A protein surface rich in lysine, aspartate and glutamate poses a chemical problem: a binder must compete with water for the charged groups while fitting the nonpolar patches between them. The target here, a BlaI/MecI/CopY family transcriptional regulator from Clostridium thermarum, presented such a surface to an antibody Fv.

Target: MSKYNISEAEWKVMECLWKNDSLTLKQISEELKDTKWSYTTIRTMVTRLMEKGAIGADKSSTSNFKYYALAPEKECKLEETRSFLKRVFGGSISTMVATLAKQETLSKEEVAELKKIIENMEGDQ

Starting antibody: VH: EVQLVESGGGLVQPGGSLRLSCAASGFTISDYLMHWVRQAPGKGLEWVAKINALTGNTYYADSVKGRFTISADTSKNTAYLQMNSLRAEDTAVYYCSRSNPRSSSYPFDYWGQGTLVTVSS VL: DIQMTQSPSSLSASVGDRVTITCRASQDIDDELAWYQQKPGKAPKLLIYSASTLQSGVPSRFSGSRSGTDFTLTISSLQPEDFATYYCQQRYKGSTYTFGQGTKVEIK

A model of the two together, with the target as the first chain:
């Protein structure tokens, strides 16, 4: 269960703010120009994210607020991943990996990376 | 009385590793972005990495991606730079600095005095 | 990446002179530019942020201005303590940070 309940659309705004220190609405719009979302749509998502406590605003200028992330990216990604795994794979990472392996969707490079990650977990974590 | 004190610099051979520390006092690092900036002898300033200690987000200059890892321990009020696979071109004074993520109007307002890293074969 | 081209690379001046240093961004960066002073063996010190806003405690003889992608640091009357190297820095959106190569101001 996500602490912040960030929607898929709102996630794109969060990615902008995790990538950057702080942004005005104009700058968020520029980062998300490929979505073709209106300024009003972006403002609505920013307002909702503020209400959820996921972002804050620097109000030193009354006409040009800068917004910044408060929600930790790593926690949000972990919660989203757990939610997805629970909903789609019954909470089983091994079931997810097995599904991907059966569909031949993993490259040799991806398999090697996964092996390294697993080995590091055993010796590190 | 904001202070940033770097430590951990020294002489290391190419391919070696070092871990730099930046001990902060007079403020709480979880309220700031923490940065590493380096300066090769006789050269200009080069930004290396940042961490948002509140959100955990990290970013790296292309020249160090995959080799350097920035981290923070908020309980010790300290930021770190783990430098692996060091090269001669990594030879520099490494400065720690901060910026305020709640106000992007404030760039790097406080800097440490730096710690020298020498990578020599 | 955003490149910052700073000129001149060095200059010689006398106490009391007006000194002007320029920095050009390779793209529009709004006013997201800072100026730093660095003396030999010391860390950089923030002078100006947001292109033209003077940092607290910095003498009023320092000023900054912007024209498009061209940024200017001006020292209206050079003092002995102002002989140093000056750097501009962009922080556009905070995604990357690029410094100019520096301008060394030397005593004539």
């Amino acid at each position: 269960m996500s602490k912040y309940n960030i929607s898929e659309a709102e996630w794109k705004v969060m990615e902008c703010l995790w990538k950057n220190d702080s942004l005005t609405l104009k700058q968020i719009s520029e980062e998300l120009k490929d979505t073709k979302w209106s300024y009003t749509t972006i403002r609505t998502m920013v307002t909702r994210l503020m209400e959820k406590g996921a972002i804050g605003a620097d109000k030193s200028s009354t006409s040009n607020f800068k917004y910044y992330a408060l929600a930790p990216e790593k926690e949000c990604k972990l919660e989203e991943t757990r939610s997805f795994l629970k909903r789609v794979f019954g909470g089983s990472i091994s079931t997810m990996v097995a599904t991907l392996a059966k569909q031949e969707t993993l490259s040799k490079e991806e398999v090697a990376e996964l092996k390294k990650i697993i080995e590091n977990m055993e010796g590190d974590q | 009385e904001v202070q940033l004190v770097e430590s951990g610099g020294g002489l290391v051979q190419p391919g070696g590793s070092l871990r730099l520390s930046c001990a902060a006092s007079g403020f709480t690092i979880s309220d700031y972005l923490m940065h590493w900036v380096r300066q090769a002898p006789g050269k200009g300033l080069e930004w290396v990495a940042k961490i948002n200690a509140l959100t955990g987000n990290t970013y790296y200059a292309d020249s160090v991606k995959g080799r350097f890892t920035i981290s923070a321990d908020t309980s010790k009020n300290t930021a770190y730079l783990q430098m692996n696979s060091l090269r001669a071109e990594d030879t520099a004074v490494y400065y720690c600095s901060r910026s305020n993520p709640r106000s992007s109007s404030y760039p790097f307002d406080y800097w440490g005095q730096g710690t020298l890293v020498t990578v020599s074969s | 990446d955003i490149q910052m081209t700073q000129s001149p690379s060095s200059l010689s001046a006398s106490v009391g002179d007006r000194v002007t240093i320029t920095c050009r961004a390779s793209q529009d960066i709004d006013d997201e530019l800072a100026w730093y002073q660095q003396k030999p063996g010391k860390a950089p010190k923030l002078l100006i942020y947001s292109a033209s806003t003077l940092q607290s405690g910095v003498p009023s003889r320092f000023s900054g201005s912007r024209s498009g992608t061209d940024f200017t640091l001006t020292i209206s009357s050079l003092q002995p303590e102002d002989f140093a190297t000056y750097y501009c820095q962009q922080r556009y959106k905070g995604s990357t940070y690029t410094f100019g190569q520096g301008t060394k101001v030397e005593i004539k």

Residues are numbered sequentially along each chain, not by an antibody convention. All structures were computed, and each change in binding was a model's assessment of the predicted interface, not a measurement.

## Candidate 1

Light-chain R91E reversed a charge that paired with target D21 but lay near target K66, and light-chain G94F enlarged a residue that grazed D21. Predicted affinity decreased. The model could not place the antibody reliably, though repulsion between the new glutamate and D21 was a plausible cause.

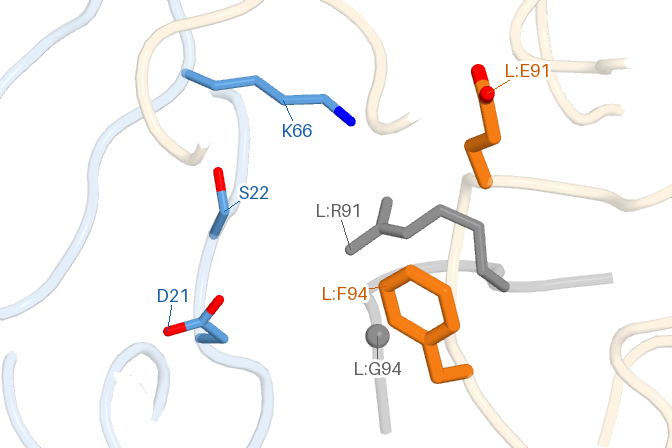
Light-chain R91E and G94F near target D21, S22 and K66, with old side chains gray, new ones orange and target residues blue. Each close-up shows one of several predicted models, with close polar atoms joined by dashes; the text counts only contacts that most of the models share.

## Candidate 2

Heavy-chain Y59R replaced a ring that lay against target W18 and K19 and hydrogen-bonded to their backbone. Heavy-chain R102S shortened a side chain resting on target Y68, while heavy-chain S104V and light-chain G94A altered marginal contacts. Together the edits were predicted to be harmless but no improvement, and were not kept. The modelled arrangement was too uncertain to explain why.

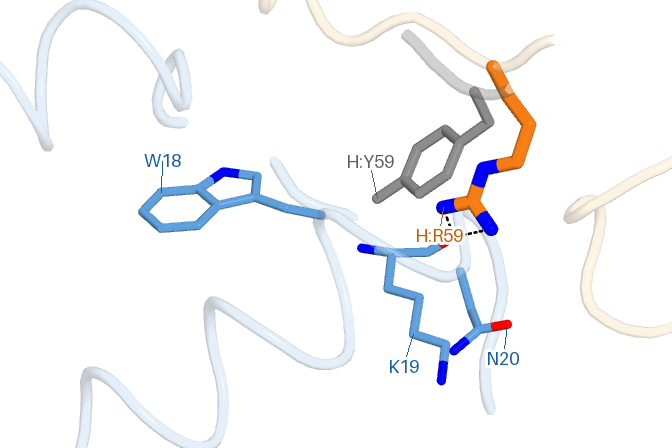
Heavy-chain Y59R beside target W18, K19 and N20.

## Candidate 3

Heavy-chain K50R and light-chain R91P changed the salt-bridge partners of target D21. Heavy-chain T55D and N57Y changed residues hydrogen-bonded to target E73. The calculation disfavored this set. No dependable structure emerged, but losing a positive charge near D21 and adding a negative one near E73 could both have been costly.

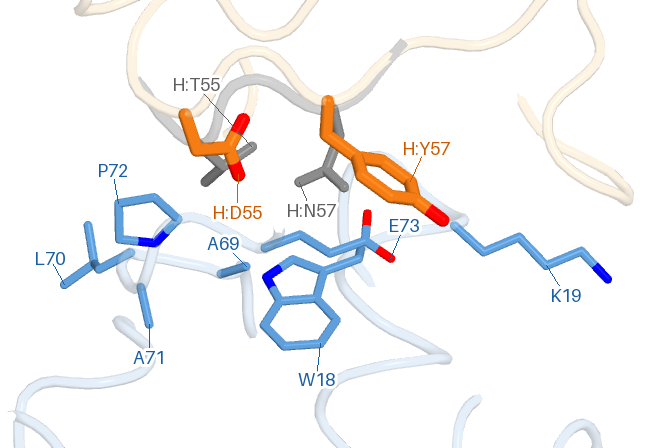
Heavy-chain N57Y and T55D, laid onto the earlier pose, near target W18, A69, L70 and E73.

## Candidate 4

Heavy-chain L33D replaced a leucine against target D21, and heavy-chain N57D an asparagine touching target W18 and E73. Light-chain G94Q and S95R altered residues at the fringe of target K19 to D21. Predicted affinity was lower. The new contacts were uncertain, although each added aspartate would have faced an acidic target residue.

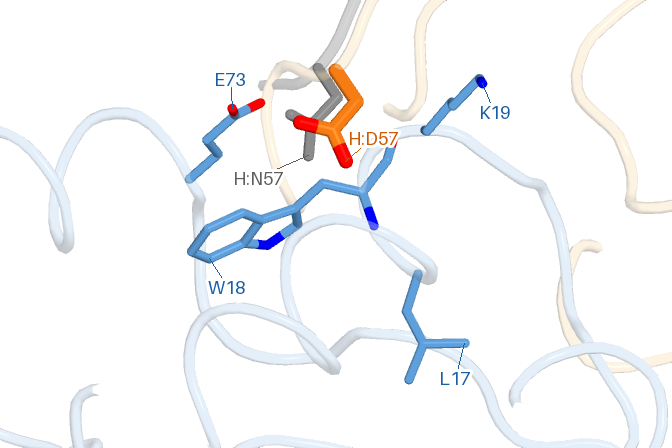
Heavy-chain N57D, laid onto the earlier pose, near target W18, K19 and E73.

## Candidate 5

Heavy-chain L33F and light-chain G94E and Y97F all changed neighbors of target D21, while heavy-chain G56D altered a glycine skimming target K74. The combination was computed to be unfavorable, leaving the starting antibody in place. Without a trustworthy complex, one could only suspect the added acid near D21 or the missing tyrosine hydroxyl, which had bonded to it.

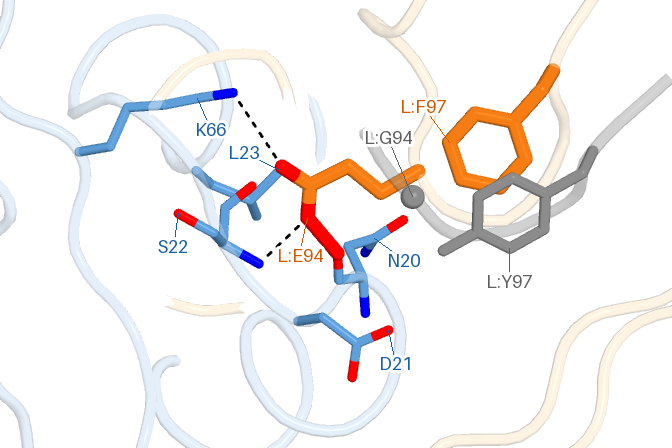
Light-chain G94E and Y97F near target N20, D21 and S22.

## Candidate 6

Heavy-chain P101A, S104P and S105Y remodelled a stretch of CDR-H3 that had made little contact. Light-chain K93Y replaced a lysine that lay along target N20, L23 and Q27 and formed salt bridges with E30 and E31. Predicted affinity increased greatly, and this became the best design so far.

Heavy-chain P104 now nestled among target S22, D58, K66 and Y68. Heavy-chain Y105 lay across target D58, S61 and K66, hydrogen-bonding through its backbone to D58 and also to the backbone of N64. Light-chain Y93 covered target L23, Q27 and E31. A stiffer loop and broader packing probably outweighed the lost exposed salt bridges, though no single edit could be credited.

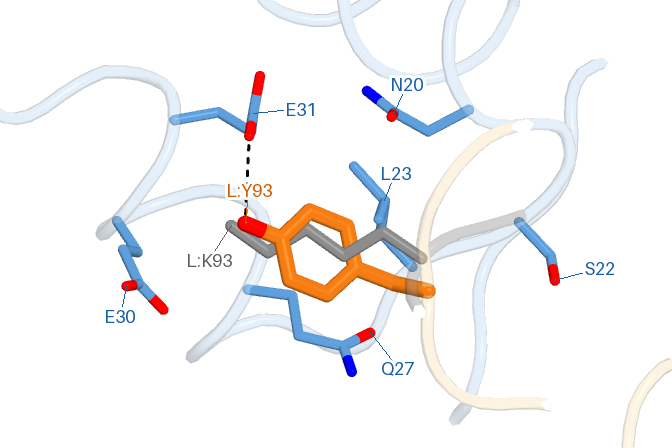
Light-chain K93Y beside target L23, Q27, E30 and E31.

## Candidate 7

Light-chain E32D shortened an acid now paired with target K66, and heavy-chain S103R lengthened a residue grazing target D58. Heavy-chain F108M and light-chain T96I lay out of contact. The calculation favored the set, and all four edits were carried forward. Light-chain D32 kept the salt bridge, while heavy-chain R103 only brushed target D58 and S60, so the contacts left the gain unexplained.

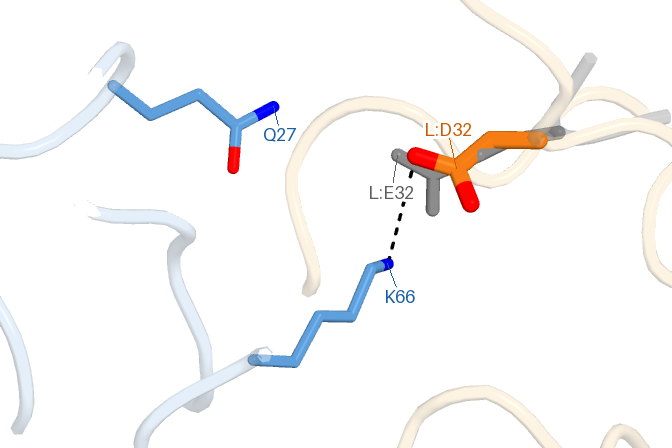
Light-chain E32D near target Q27 and K66.

## Candidate 8

Heavy-chain Y59K replaced the tyrosine touching target W18 and D21, and heavy-chain Y105D the one spread over target D58, S61, N64 and K66. The pair was predicted to be very harmful. The antibody shifted, with heavy-chain K59 making only glancing contact and D105 forming a salt bridge with target K66. That ion pair apparently could not compensate for the lost aromatic packing.

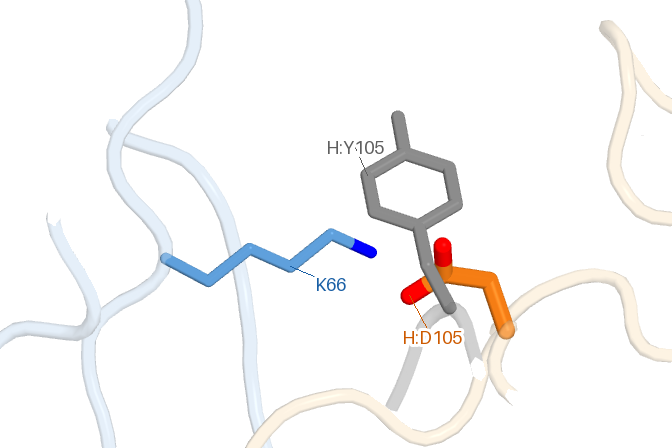
Heavy-chain Y105D near target K66, with the old binder laid onto the new pose.

## Candidate 9

Heavy-chain L33V trimmed a residue that by now only skimmed target D21, and heavy-chain A53L enlarged one with no steady contact. Predicted affinity was higher, making this the best design so far. Neither residue gained a contact, but heavy-chain N52 settled against target D21, N57 bonded to target E73, and Y105 shifted toward target K59, losing its bond to N64. The benefit may have come indirectly, through loop positioning.

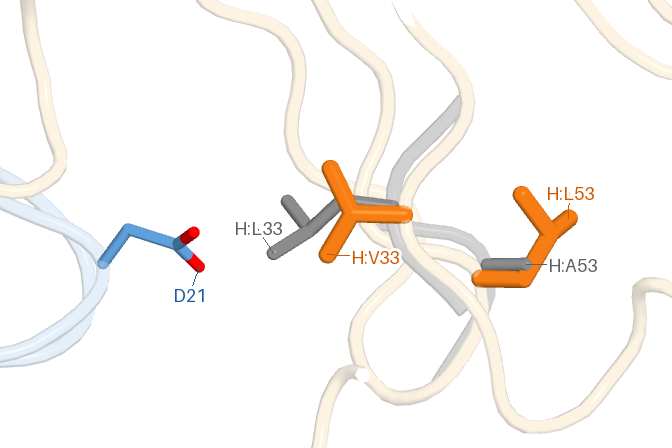
Heavy-chain L33V and A53L with target D21.

## Candidate 10

Heavy-chain L54Y replaced a leucine resting on target Y68. Light-chain Y92R replaced a ring lying against target Q27, at a position whose backbone bonded to Q27 and K66. These edits were computed to be unfavorable. Heavy-chain Y54 touched target L70 instead, and light-chain R92 retained only the backbone bond to Q27. A looser fit at either place could have been responsible.

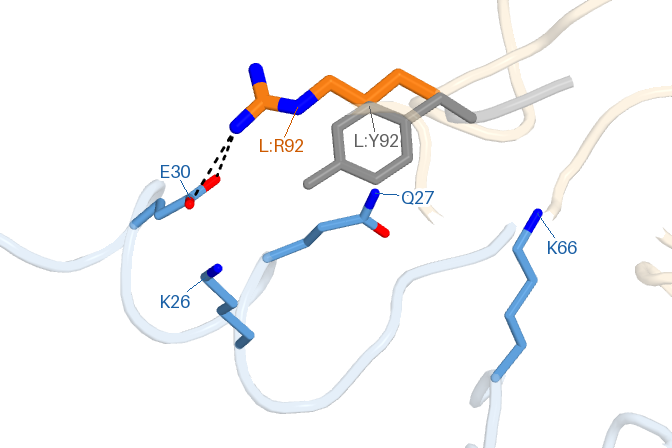
Light-chain Y92R near target K26, Q27, E30 and K66.

## Candidate 11

Heavy-chain N57R and Y59Q changed residues bonded to the backbone of target W18. Heavy-chain P104F replaced the proline seated by target K66 and Y68, and heavy-chain Y106R a slight contact with target D58. Predicted affinity decreased sharply. The model found no convincing arrangement, so the cause remained open.

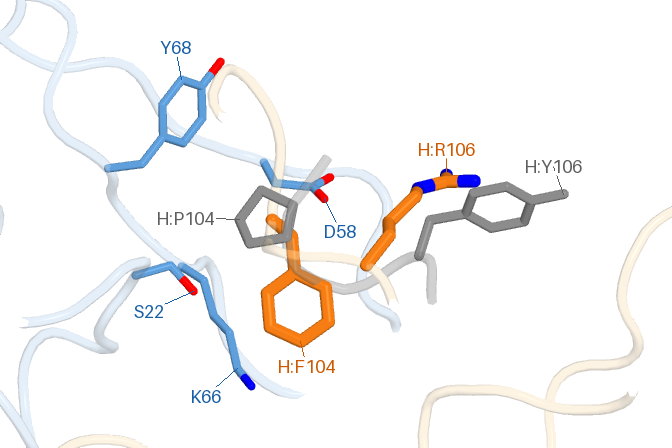
Heavy-chain P104F and Y106R near target S22, D58, K66 and Y68.

## Candidate 12

Heavy-chain R103G removed a side chain now resting on target D58, and light-chain Y93K restored the original lysine over target L23 and Q27. The calculation strongly disfavored the pair. The lysine regained its salt bridge with target E31, but heavy-chain G103 scarcely reached the target, and Y105 lost its backbone bond to D58. Glycine may have loosened CDR-H3, or the tyrosine may have covered L23 better than lysine did.

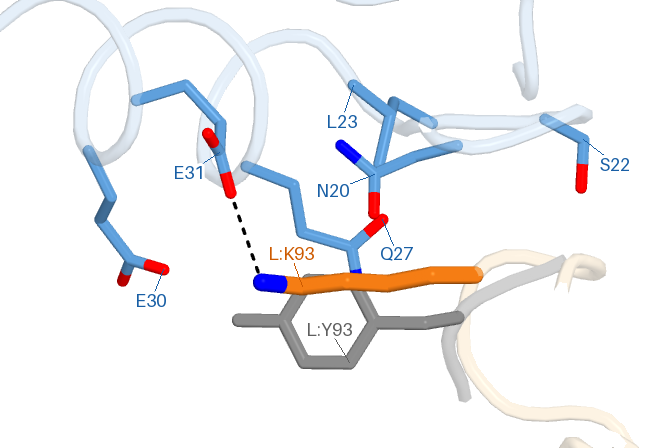
Light-chain Y93K beside target N20, L23, Q27 and E31.

## Candidate 13

Heavy-chain K50G removed the lysine paired with target D21, and heavy-chain N57R replaced the asparagine bonded to target W18 and E73. Predicted affinity was lower. Heavy-chain R57 formed a salt bridge with E73, and light-chain R91 took up D21, but heavy-chain G50 touched nothing and N52 lost its packing on D21. The new ion pairs seemingly did not replace the close fit around that aspartate.

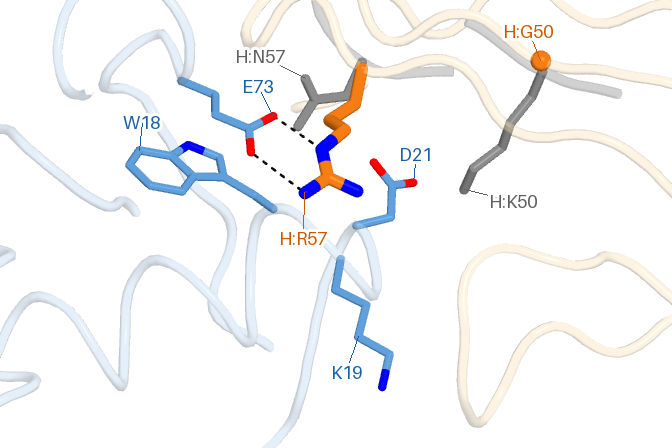
Heavy-chain N57R and K50G near target W18, D21 and E73.

## Candidate 14

Heavy-chain Y59D, R102G, R103Y and Y105I replaced residues touching, respectively, target W18 and D21, Y68, D58, and the hairpin from D58 to K66. They were predicted to be very harmful. The complex could not be modelled with confidence, perhaps because so much of the contact surface had changed at once.

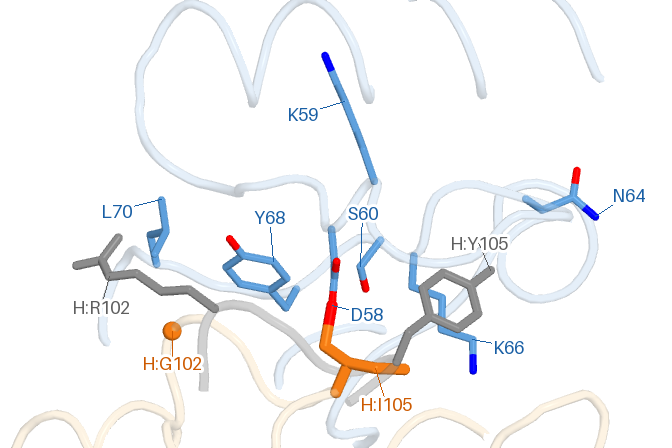
Heavy-chain Y105I and R102G near target D58, K59, N64, K66 and Y68.

## Candidate 15

Heavy-chain Y59D and P104F again replaced the tyrosine by target D21 and the proline by target K66. Light-chain R91Q and G94K changed residues whose backbones bonded to target K66 and N20, respectively. Predicted affinity decreased steeply. Heavy-chain D59 and light-chain Q91 lost contact, while light-chain K94 paired with target E31. Heavy-chain F104 no longer packed against K66, and Y105 lost target N64 and F65, suggesting that the bulkier ring had unseated the loop.

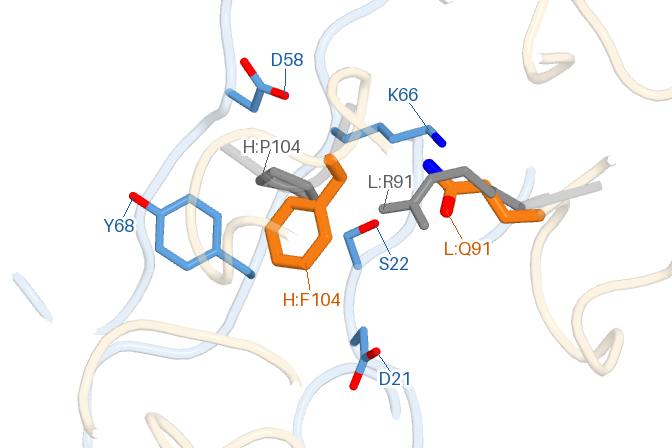
Heavy-chain P104F and light-chain R91Q near target D21, S22, D58, K66 and Y68.

## Candidate 16

Heavy-chain P104S and Y105P replaced the adjacent residues covering target S22, Y68 and the hairpin. The result was computed to be highly unfavorable. Heavy-chain S104 hydrogen-bonded to target S22 and D58, but P105 only grazed target K66. Polar contacts apparently could not substitute for the packing of the proline and tyrosine.

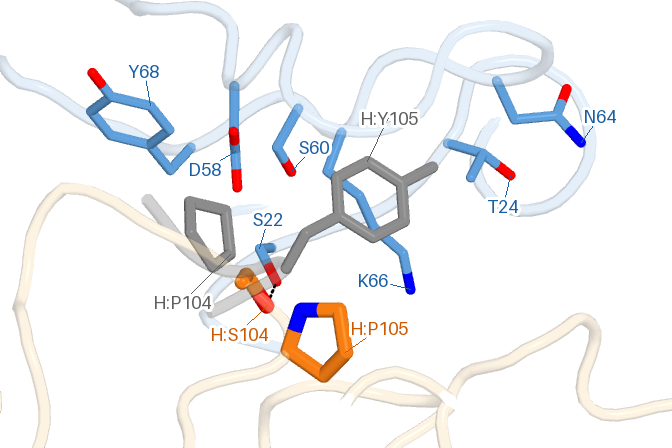
Heavy-chain P104S and Y105P near target S22, D58, N64, K66 and Y68.

## What the target asked of a binder

Candidate 9 was the best design overall, with a confidently modelled interface and far higher predicted affinity than the start. It carried heavy-chain L33V, A53L, P101A, S103R, S104P, S105Y and F108M, and light-chain E32D, K93Y and T96I.

Final antibody: VH: EVQLVESGGGLVQPGGSLRLSCAASGFTISDYVMHWVRQAPGKGLEWVAKINLLTGNTYYADSVKGRFTISADTSKNTAYLQMNSLRAEDTAVYYCSRSNARRPYYPMDYWGQGTLVTVSS VL: DIQMTQSPSSLSASVGDRVTITCRASQDIDDDLAWYQQKPGKAPKLLIYSASTLQSGVPSRFSGSRSGTDFTLTISSLQPEDFATYYCQQRYYGSIYTFGQGTKVEIK

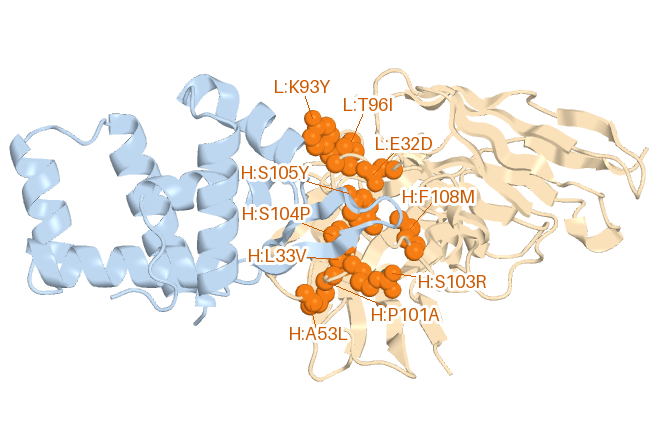
The final complex, with the target pale blue, the binder pale orange and the changed side chains as orange spheres.

The predictions favored covering the target's D58 to K66 hairpin and neighboring Y68 with a compact, rigid residue followed by a broad aromatic one, as heavy-chain P104 and Y105 did. They also favored designs with light-chain Y92 and Y93 over target Q27 and L23. Around this packing, heavy-chain K50 and N52 supplied a positive charge and a hydrogen bond to target D21, heavy-chain N57 and Y59 bonded to the backbone of target W18, and light-chain D28 and D32 paired with target K26 and K66.

The calculation disfavored designs that put acids near target D21 or E73, removed the lysine facing D21, or replaced heavy-chain P104 or Y105. Because edits always came in groups, these preferences were inferences, but new salt bridges repeatedly failed to make up for lost packing in the predictions.